A minibinder against Immunity protein 41: which mutations help?

The target is Immunity protein 41 from Ruminococcus.

Target sequence: MDIEEAKLILSDNFNVKGNTLIGIMHEYSRFPKVEFWQAYESIECLAKNKIFSRELAEQVSYCYHNFLKGCLYHFAGGDEYSLDDMPDNFDAYIERLEYIQLYFFRGFDKELDDDMFELERYG

Starting minibinder, the first parent: RRRRFFFFDNSGLSPEDREFVERLEEVDDRALDLLYLAYFAFVNGESAEEAREAFEEAKDLLNEILAS

Predicted starting complex, target first:
């Protein structure tokens, strides 16, 4: 994934496009694993290349915040909202997104290695 | 929740951009706390309405930060 592709994925997600993580959670009430990893990889690409702007930080935080919102409403919404395909290990997805956001926001002294996490990519 | 040991090395942010990021992180941390509050209420068969209402307040704060 190149930097321009990563920026487009985040921008489309911020605008709630129907083929994005937040767009699918919002419009179709489903936990979209493929689109989760697309959003994750876009943030990772920006973090690895040390790309920062307030616009990008806004879009990354929007992604994390609204991912948490979807999960929260799944548990707190009663009959009004629930996510199809909600994984039992949703907390492992949160951990992945939390760390890639921290990597983007602050950088780390070493590469963020997939072996650090219980959740494998596209798992 | 397991935490990894990392040292932050992003020394390239201006003080203003770092402050902006820190404000975002504070809202995100609150949102995470509220999610787990809702989850634990759900597992215990309790109402999560208070957690949902508090999350809407956290969302409003996020929007205020992003507009500034």

Every structure here, and every change in binding, comes from computation; none has been measured.

What happens if a residue on the binder's first helix gains a little nonpolar bulk? The mutation is Ala31 to Val, which adds two methyl groups and no charge.

Result: the mutation is predicted to be harmless, with binding about the same, so the parent stays. Ala31 sits at the edge of the target's His65 and Leu68 without really engaging either, while Val31 rests against Leu68. The added contact is small and nonpolar, which may be why it counts for little. Elsewhere, the binder's Arg52 trades its contact with Leu72 for a salt bridge with Glu80.

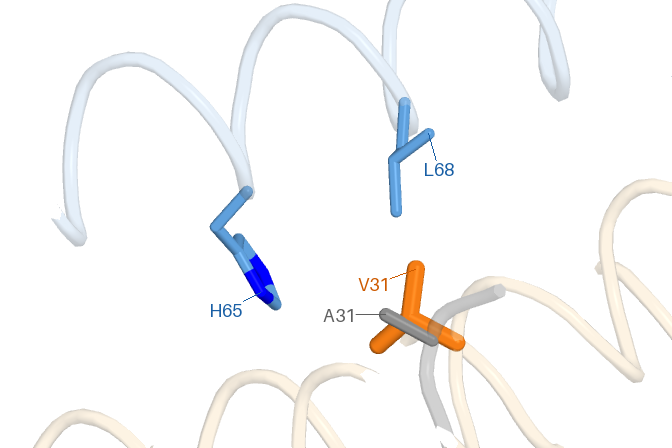
Ala31 to Val near the target's His65 and Leu68, with the old side chain in gray, the new one in orange and the target's residues in blue. Only one of the repeated predictions is pictured each time, with dashes for its possible hydrogen bonds; the text counts only contacts that most of the models share.

Now turn to the loop that leads into that helix, rich in phenylalanine. Does the binder need an aromatic ring at position 6, or will a small polar side chain do? The mutation is Phe6 to Asn.

Result: the modelled interface neither improves nor deteriorates, and the parent is kept. This is striking, because Phe6 touches five target residues (Tyr99, Phe108, Lys110, Leu112 and Met116) and Asn6 holds none of them steadily. Neighbours may make up part of the loss: Phe5 and Phe7 now both reach Tyr99, and Phe7 also meets Phe108, though Phe7 gives up its backbone hydrogen bond with Asp109.

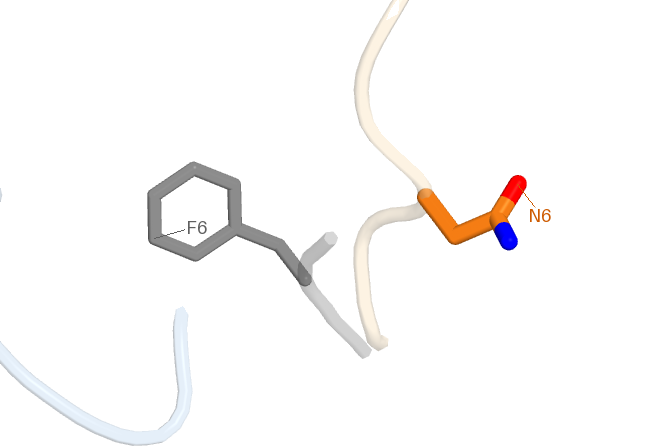
Phe6 to Asn, with the old binder laid onto the new pose; no target residue is close enough to be drawn.

Two positions along, the mutation is Phe8 to Tyr. The ring stays and a hydroxyl group is added. Is that polar group welcome?

Result: it is predicted to be harmless, and the parent remains in place. Phe8 packs against the target's Arg106 and Phe108; Tyr8 only grazes Arg106, Gly107 and Asp109. Around it the loop resettles, with Phe5 meeting Tyr99 and Met116 and Phe7 meeting Leu102, while Phe7 loses its contacts with Asp109. These gains and losses may roughly cancel.

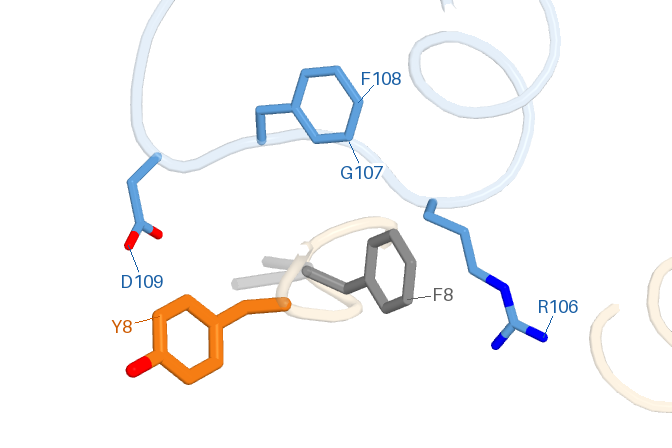
Phe8 to Tyr beside the target's Arg106, Gly107, Phe108 and Asp109.

Back on the first helix, position 38 holds an alanine. Would a large aromatic side chain make better use of the space? The mutation is Ala38 to Tyr.

Result: the mutation is predicted to be harmful, and the parent is retained. The local contacts don't show why. Ala38 packs on the target's Leu72, and Tyr38 keeps that contact and adds Ala76. Tyrosine is much larger than alanine, so crowding is a reasonable guess, but only a guess. In the distant loop, Phe7 loses its contacts with Asp109 and Phe8 its contact with Arg106, while Ser11 gains a backbone hydrogen bond with Arg106.

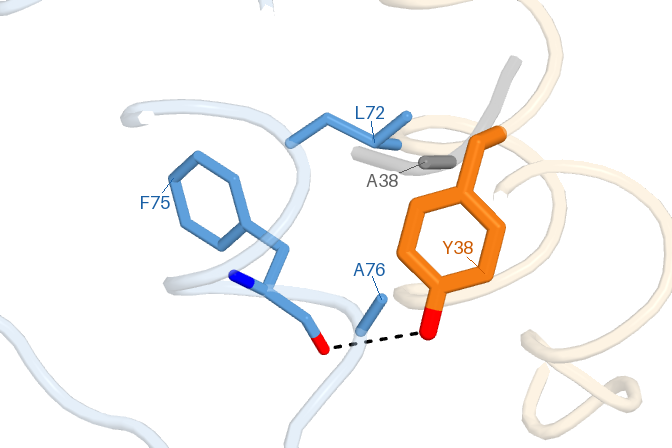
Ala38 to Tyr beside the target's Leu72, Phe75 and Ala76.

Between the binder's two helices runs a connecting loop, with an alanine at position 48. Does a slightly larger nonpolar side chain help there? The mutation is Ala48 to Val.

Result: there is no clear change in predicted binding, and the parent carries on. Ala48 and Val48 both pack on the target's Ala76, so the nonpolar contact is simply preserved. Farther away, Tyr36 picks up Asp91 and Asp9 lets go of Phe108.

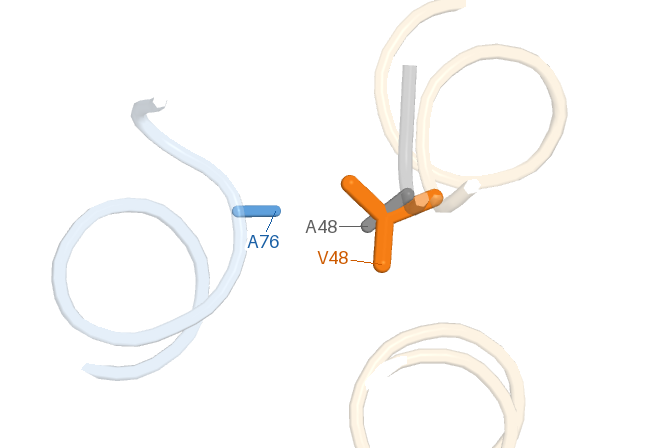
Ala48 to Val beside the target's Ala76.

What if a nonpolar residue on the first helix is replaced by a charged one? The mutation is Leu35 to Asp, which swaps a greasy side chain for a shorter, negatively charged one.

Result: this mutation is predicted to destabilize the complex severely, and the parent is unchanged. Leu35 packs against the target's Leu68, Cys71 and Leu72, a largely nonpolar patch. With Asp35 the model can no longer place the binder with confidence, so there are no new contacts to read. The likely reason is that a charge is a poor match for such greasy surroundings.

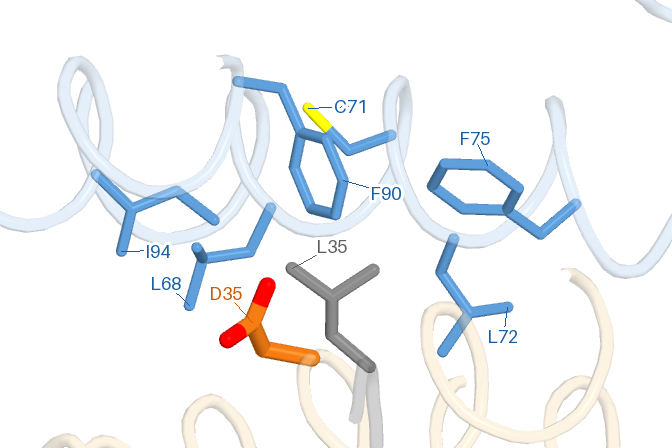
Leu35 to Asp, with the mutant laid onto the earlier pose, near the target's Leu68, Cys71, Leu72, Phe75, Phe90 and Ile94.

Is every leucine so demanding? On the second helix, the mutation is Leu62 to Thr, which gives a smaller side chain carrying a hydroxyl group.

Result: this one is predicted to be harmless, and the parent stays. Leu62 packs on the target's His65, and Thr62 hardly meets it. Only one target residue is involved, so there may be little to lose. The binder's Glu22 also forms a salt bridge with the target's Arg106 in this mutant.

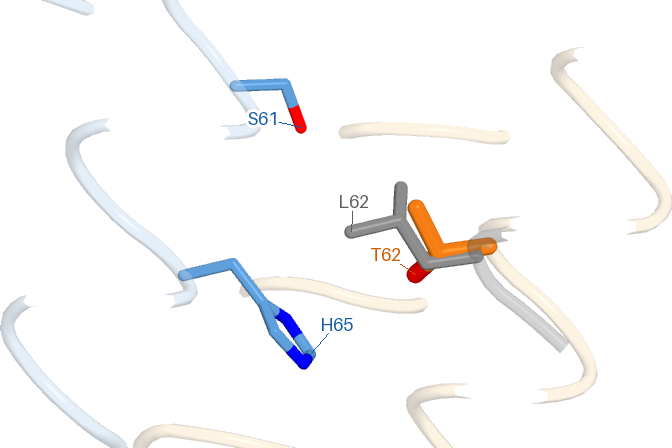
Leu62 to Thr near the target's Ser61 and His65.

Return to the connecting loop. If position 48 can carry more bulk, can it do with less? The mutation is Ala48 to Gly, which removes the side chain altogether.

Result: the modelled interface improves, and this mutant becomes the new parent. The contacts don't explain the gain. Gly48 loses most of Ala48's contact with the target's Ala76. Elsewhere the backbone of Arg2 makes a hydrogen bond to Tyr99, but Asp29 comes close to Glu98, which has the same negative charge. Glycine gives a loop more freedom, and that may matter here, though nothing in the contacts proves it.

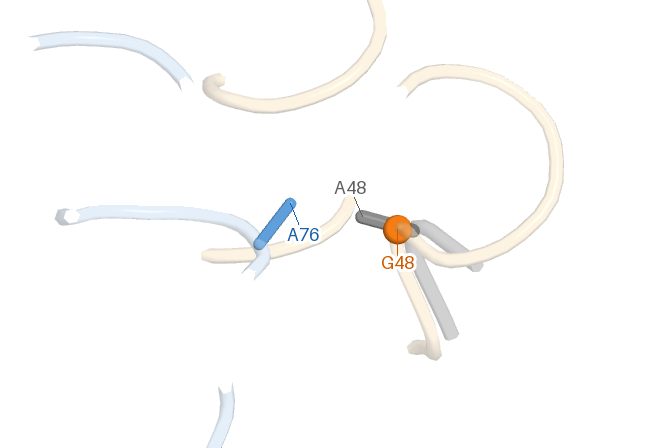
Ala48 to Gly beside the target's Ala76.

With Gly48 in place, look at the start of the first helix. Is one aromatic ring as good as another? The mutation is Phe20 to Trp, which brings a larger ring system.

Result: the mutation is predicted to be helpful, and the mutant carrying both Gly48 and Trp20 becomes the parent. Phe20 packs on the target's Arg54; Trp20 keeps that contact and adds Ala57. The wider aromatic surface probably contributes. The loop shifts as well: Asp9 and Ser11 now pack on Arg106, while Phe7 loses its contacts with Asp109 and Asp9 its salt bridge with Lys50.

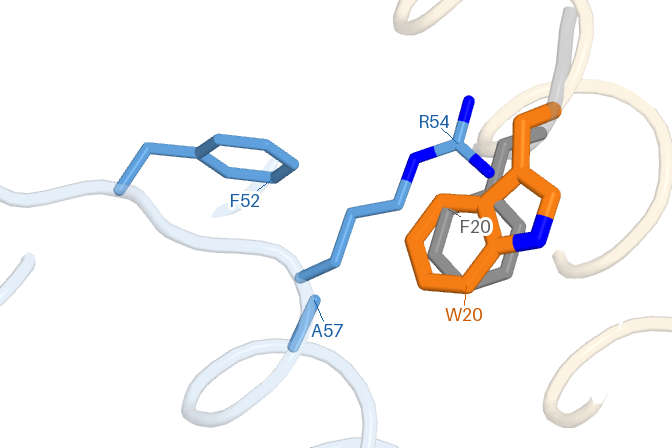
Phe20 to Trp beside the target's Phe52, Arg54 and Ala57.

Near the front end of the binder, position 4 holds an arginine with no steady contact. Can an aromatic side chain put it to work? The mutation is Arg4 to Phe.

Result: predicted binding stays about the same, so the parent is not replaced. Yet the contacts look richer, since Phe4 packs on the target's Tyr99, Leu102, Leu112 and Phe117, and Phe7 also meets Phe108. The contacts don't explain why so much new packing brings no predicted benefit. A longer contact list is not in itself a better design.

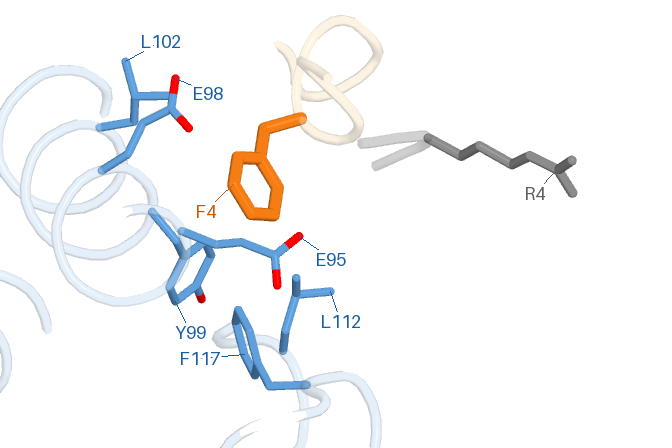
Arg4 to Phe, with the old binder laid onto the new pose, near the target's Glu95, Glu98, Tyr99, Leu102, Leu112 and Phe117.

Just before the first helix, the mutation is Ser11 to His. Does a larger side chain, able to form hydrogen bonds of its own, do more than a small one?

Result: it is predicted to be harmless, no better and no worse, and the parent holds. Ser11 packs on the target's Arg106 and shares a backbone hydrogen bond with it. His11 loses that bond but packs on Lys50, Arg106 and Gly107, and its side chain hydrogen-bonds to the backbone of Phe104. One set of contacts seems to stand in for the other.

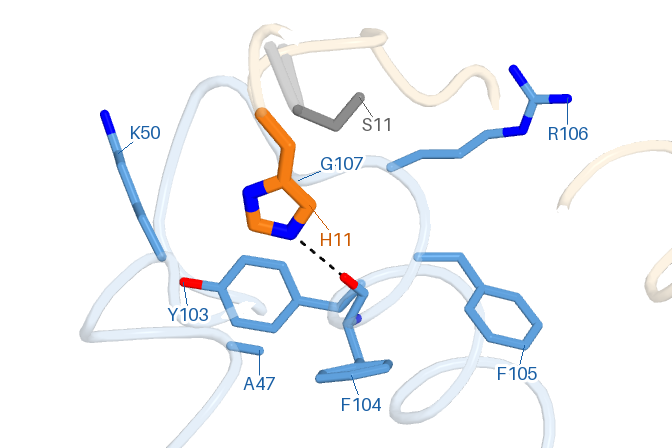
Ser11 to His near the target's Ala47, Lys50, Tyr103, Phe104, Phe105, Arg106 and Gly107.

What about swapping a ring for a negative charge in the loop? The mutation is Phe7 to Asp, close to the target's positively charged Arg106.

Result: the mutant performs much like its parent, which is kept. Both Phe7 and Asp7 make only marginal contact with Arg106, so the opposite charge has little chance to act. Asp9 loses its packing on Arg106.

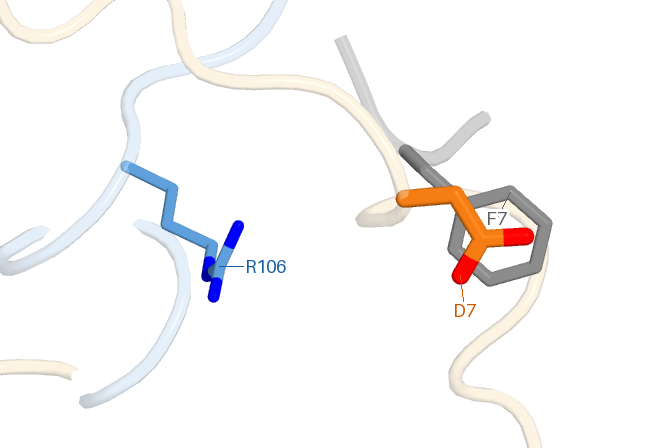
Phe7 to Asp near the target's Arg106.

On the first helix, one turn from Leu35, the mutation is Tyr39 to Glu. Does a charge fail here too?

Result: it does not; the mutation is predicted to be harmless, and the parent stands. Tyr39 packs on the target's Phe75 and Phe90, and Glu39 still touches both. The carbon part of glutamate's side chain may be enough to keep these contacts. Leu32 also gains Ile94.

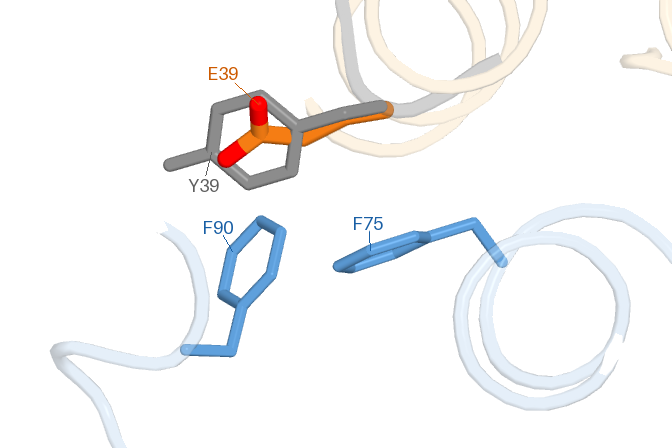
Tyr39 to Glu beside the target's Phe75 and Phe90.

Next door, position 38 comes up again, this time with a charge. The mutation is Ala38 to Glu. Is it closer to the case of Tyr39 or that of Leu35?

Result: the modelled interface deteriorates drastically, and the parent is untouched. Ala38 packs on the target's Leu72; with Glu38 the model finds no trustworthy placement for the binder, so the new contacts cannot be read. Glutamate is both larger than alanine and charged, and either property could be at fault beside a leucine.

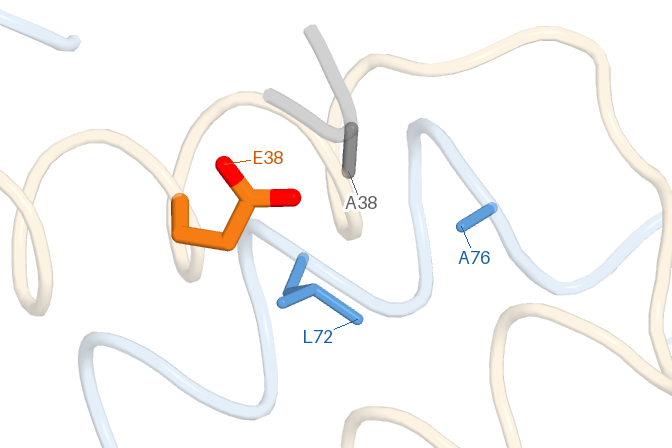
Ala38 to Glu, with the mutant laid onto the earlier pose, near the target's Leu72 and Ala76.

On the second helix, the mutation is Ala58 to Leu. Does extra nonpolar bulk find a partner?

Result: it finds none, and the effect is predicted to be neutral, leaving the parent in place. Ala58 and Leu58 both lie at the fringe of the target's His65. Elsewhere, Arg2 forms a salt bridge with Glu95 and Glu25 packs on Leu102, while Lys59 lets go of His65.

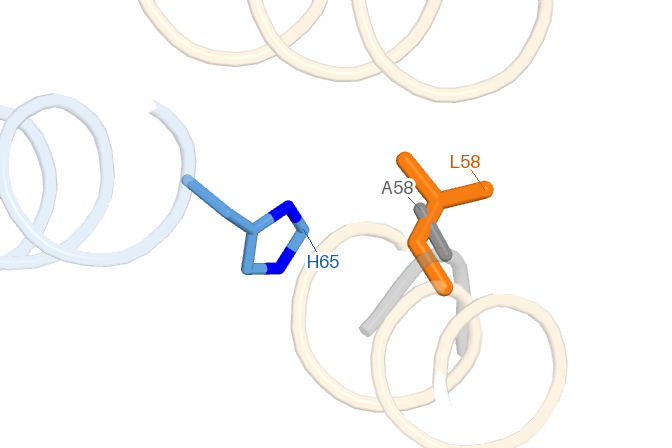
Ala58 to Leu near the target's His65.

Finally for the front loop, the mutation is Phe5 to Arg, a ring exchanged for a long, positively charged side chain. Is the ring needed?

Result: apparently not, since the mutation is predicted to be harmless; the parent is kept. Phe5 packs on the target's Met116, while Arg5 makes only slight contact with Tyr99. Phe7 moves onto Tyr99 and Phe108, which may offset the loss.

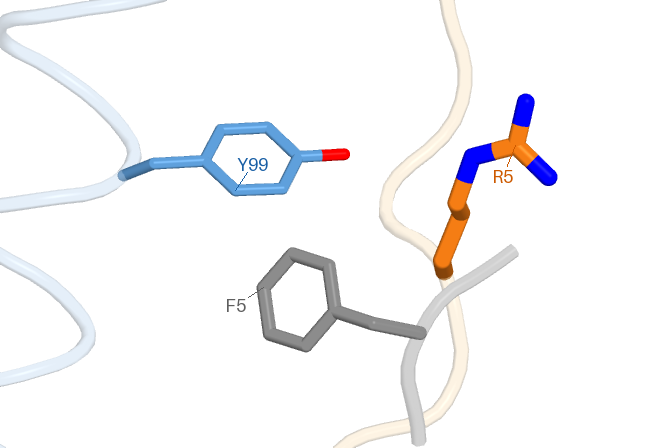
Phe5 to Arg near the target's Tyr99, with the old binder laid onto the new pose.

The best design overall is therefore the parent with Ala48 to Gly and Phe20 to Trp. Together they are predicted to give a large improvement over the starting binder.

Final sequence: RRRRFFFFDNSGLSPEDREWVERLEEVDDRALDLLYLAYFAFVNGESGEEAREAFEEAKDLLNEILAS

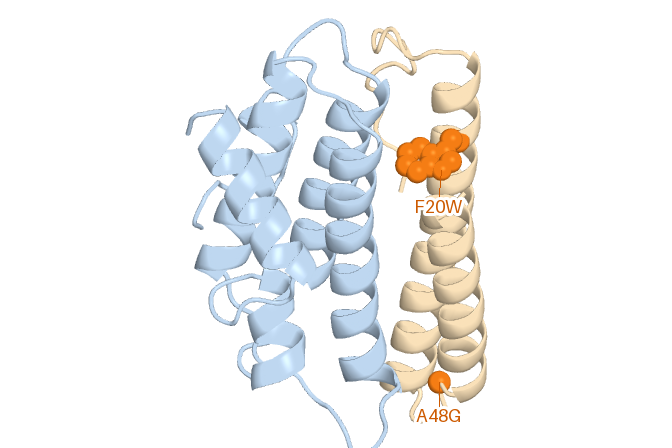
The whole final complex, with the target in pale blue, the binder in pale orange and the changed side chains as orange spheres.

What does this target want from a binder? The predictions favor a first helix that lays nonpolar side chains on the target's Leu68, Cys71 and Leu72. Position 35 needs a greasy residue such as leucine, and aspartate there is to be avoided. Position 38 favors small, uncharged alanine: tyrosine is predicted to be worse and glutamate far worse. Position 20 favors a broad aromatic, tryptophan over phenylalanine, against Arg54 and Ala57. A charge is not ruled out everywhere, since glutamate is tolerated at position 39.

In the connecting loop, glycine is favored at position 48; valine merely matches alanine, and the reason remains open. The front loop is forgiving: single mutations at positions 4 to 8 and at 11 change little, though changing several at once is untested. On the second helix, positions 58 and 62 also tolerate change.

Other contacts look worth keeping but were never tested: the salt bridges from Asp17 to Arg54 and from Glu25 to Arg106, and the packing of Phe55 on His65, Leu68, Lys69 and Leu72. The broader lesson is to protect the nonpolar centre first, and not to expect every added contact to improve predicted binding.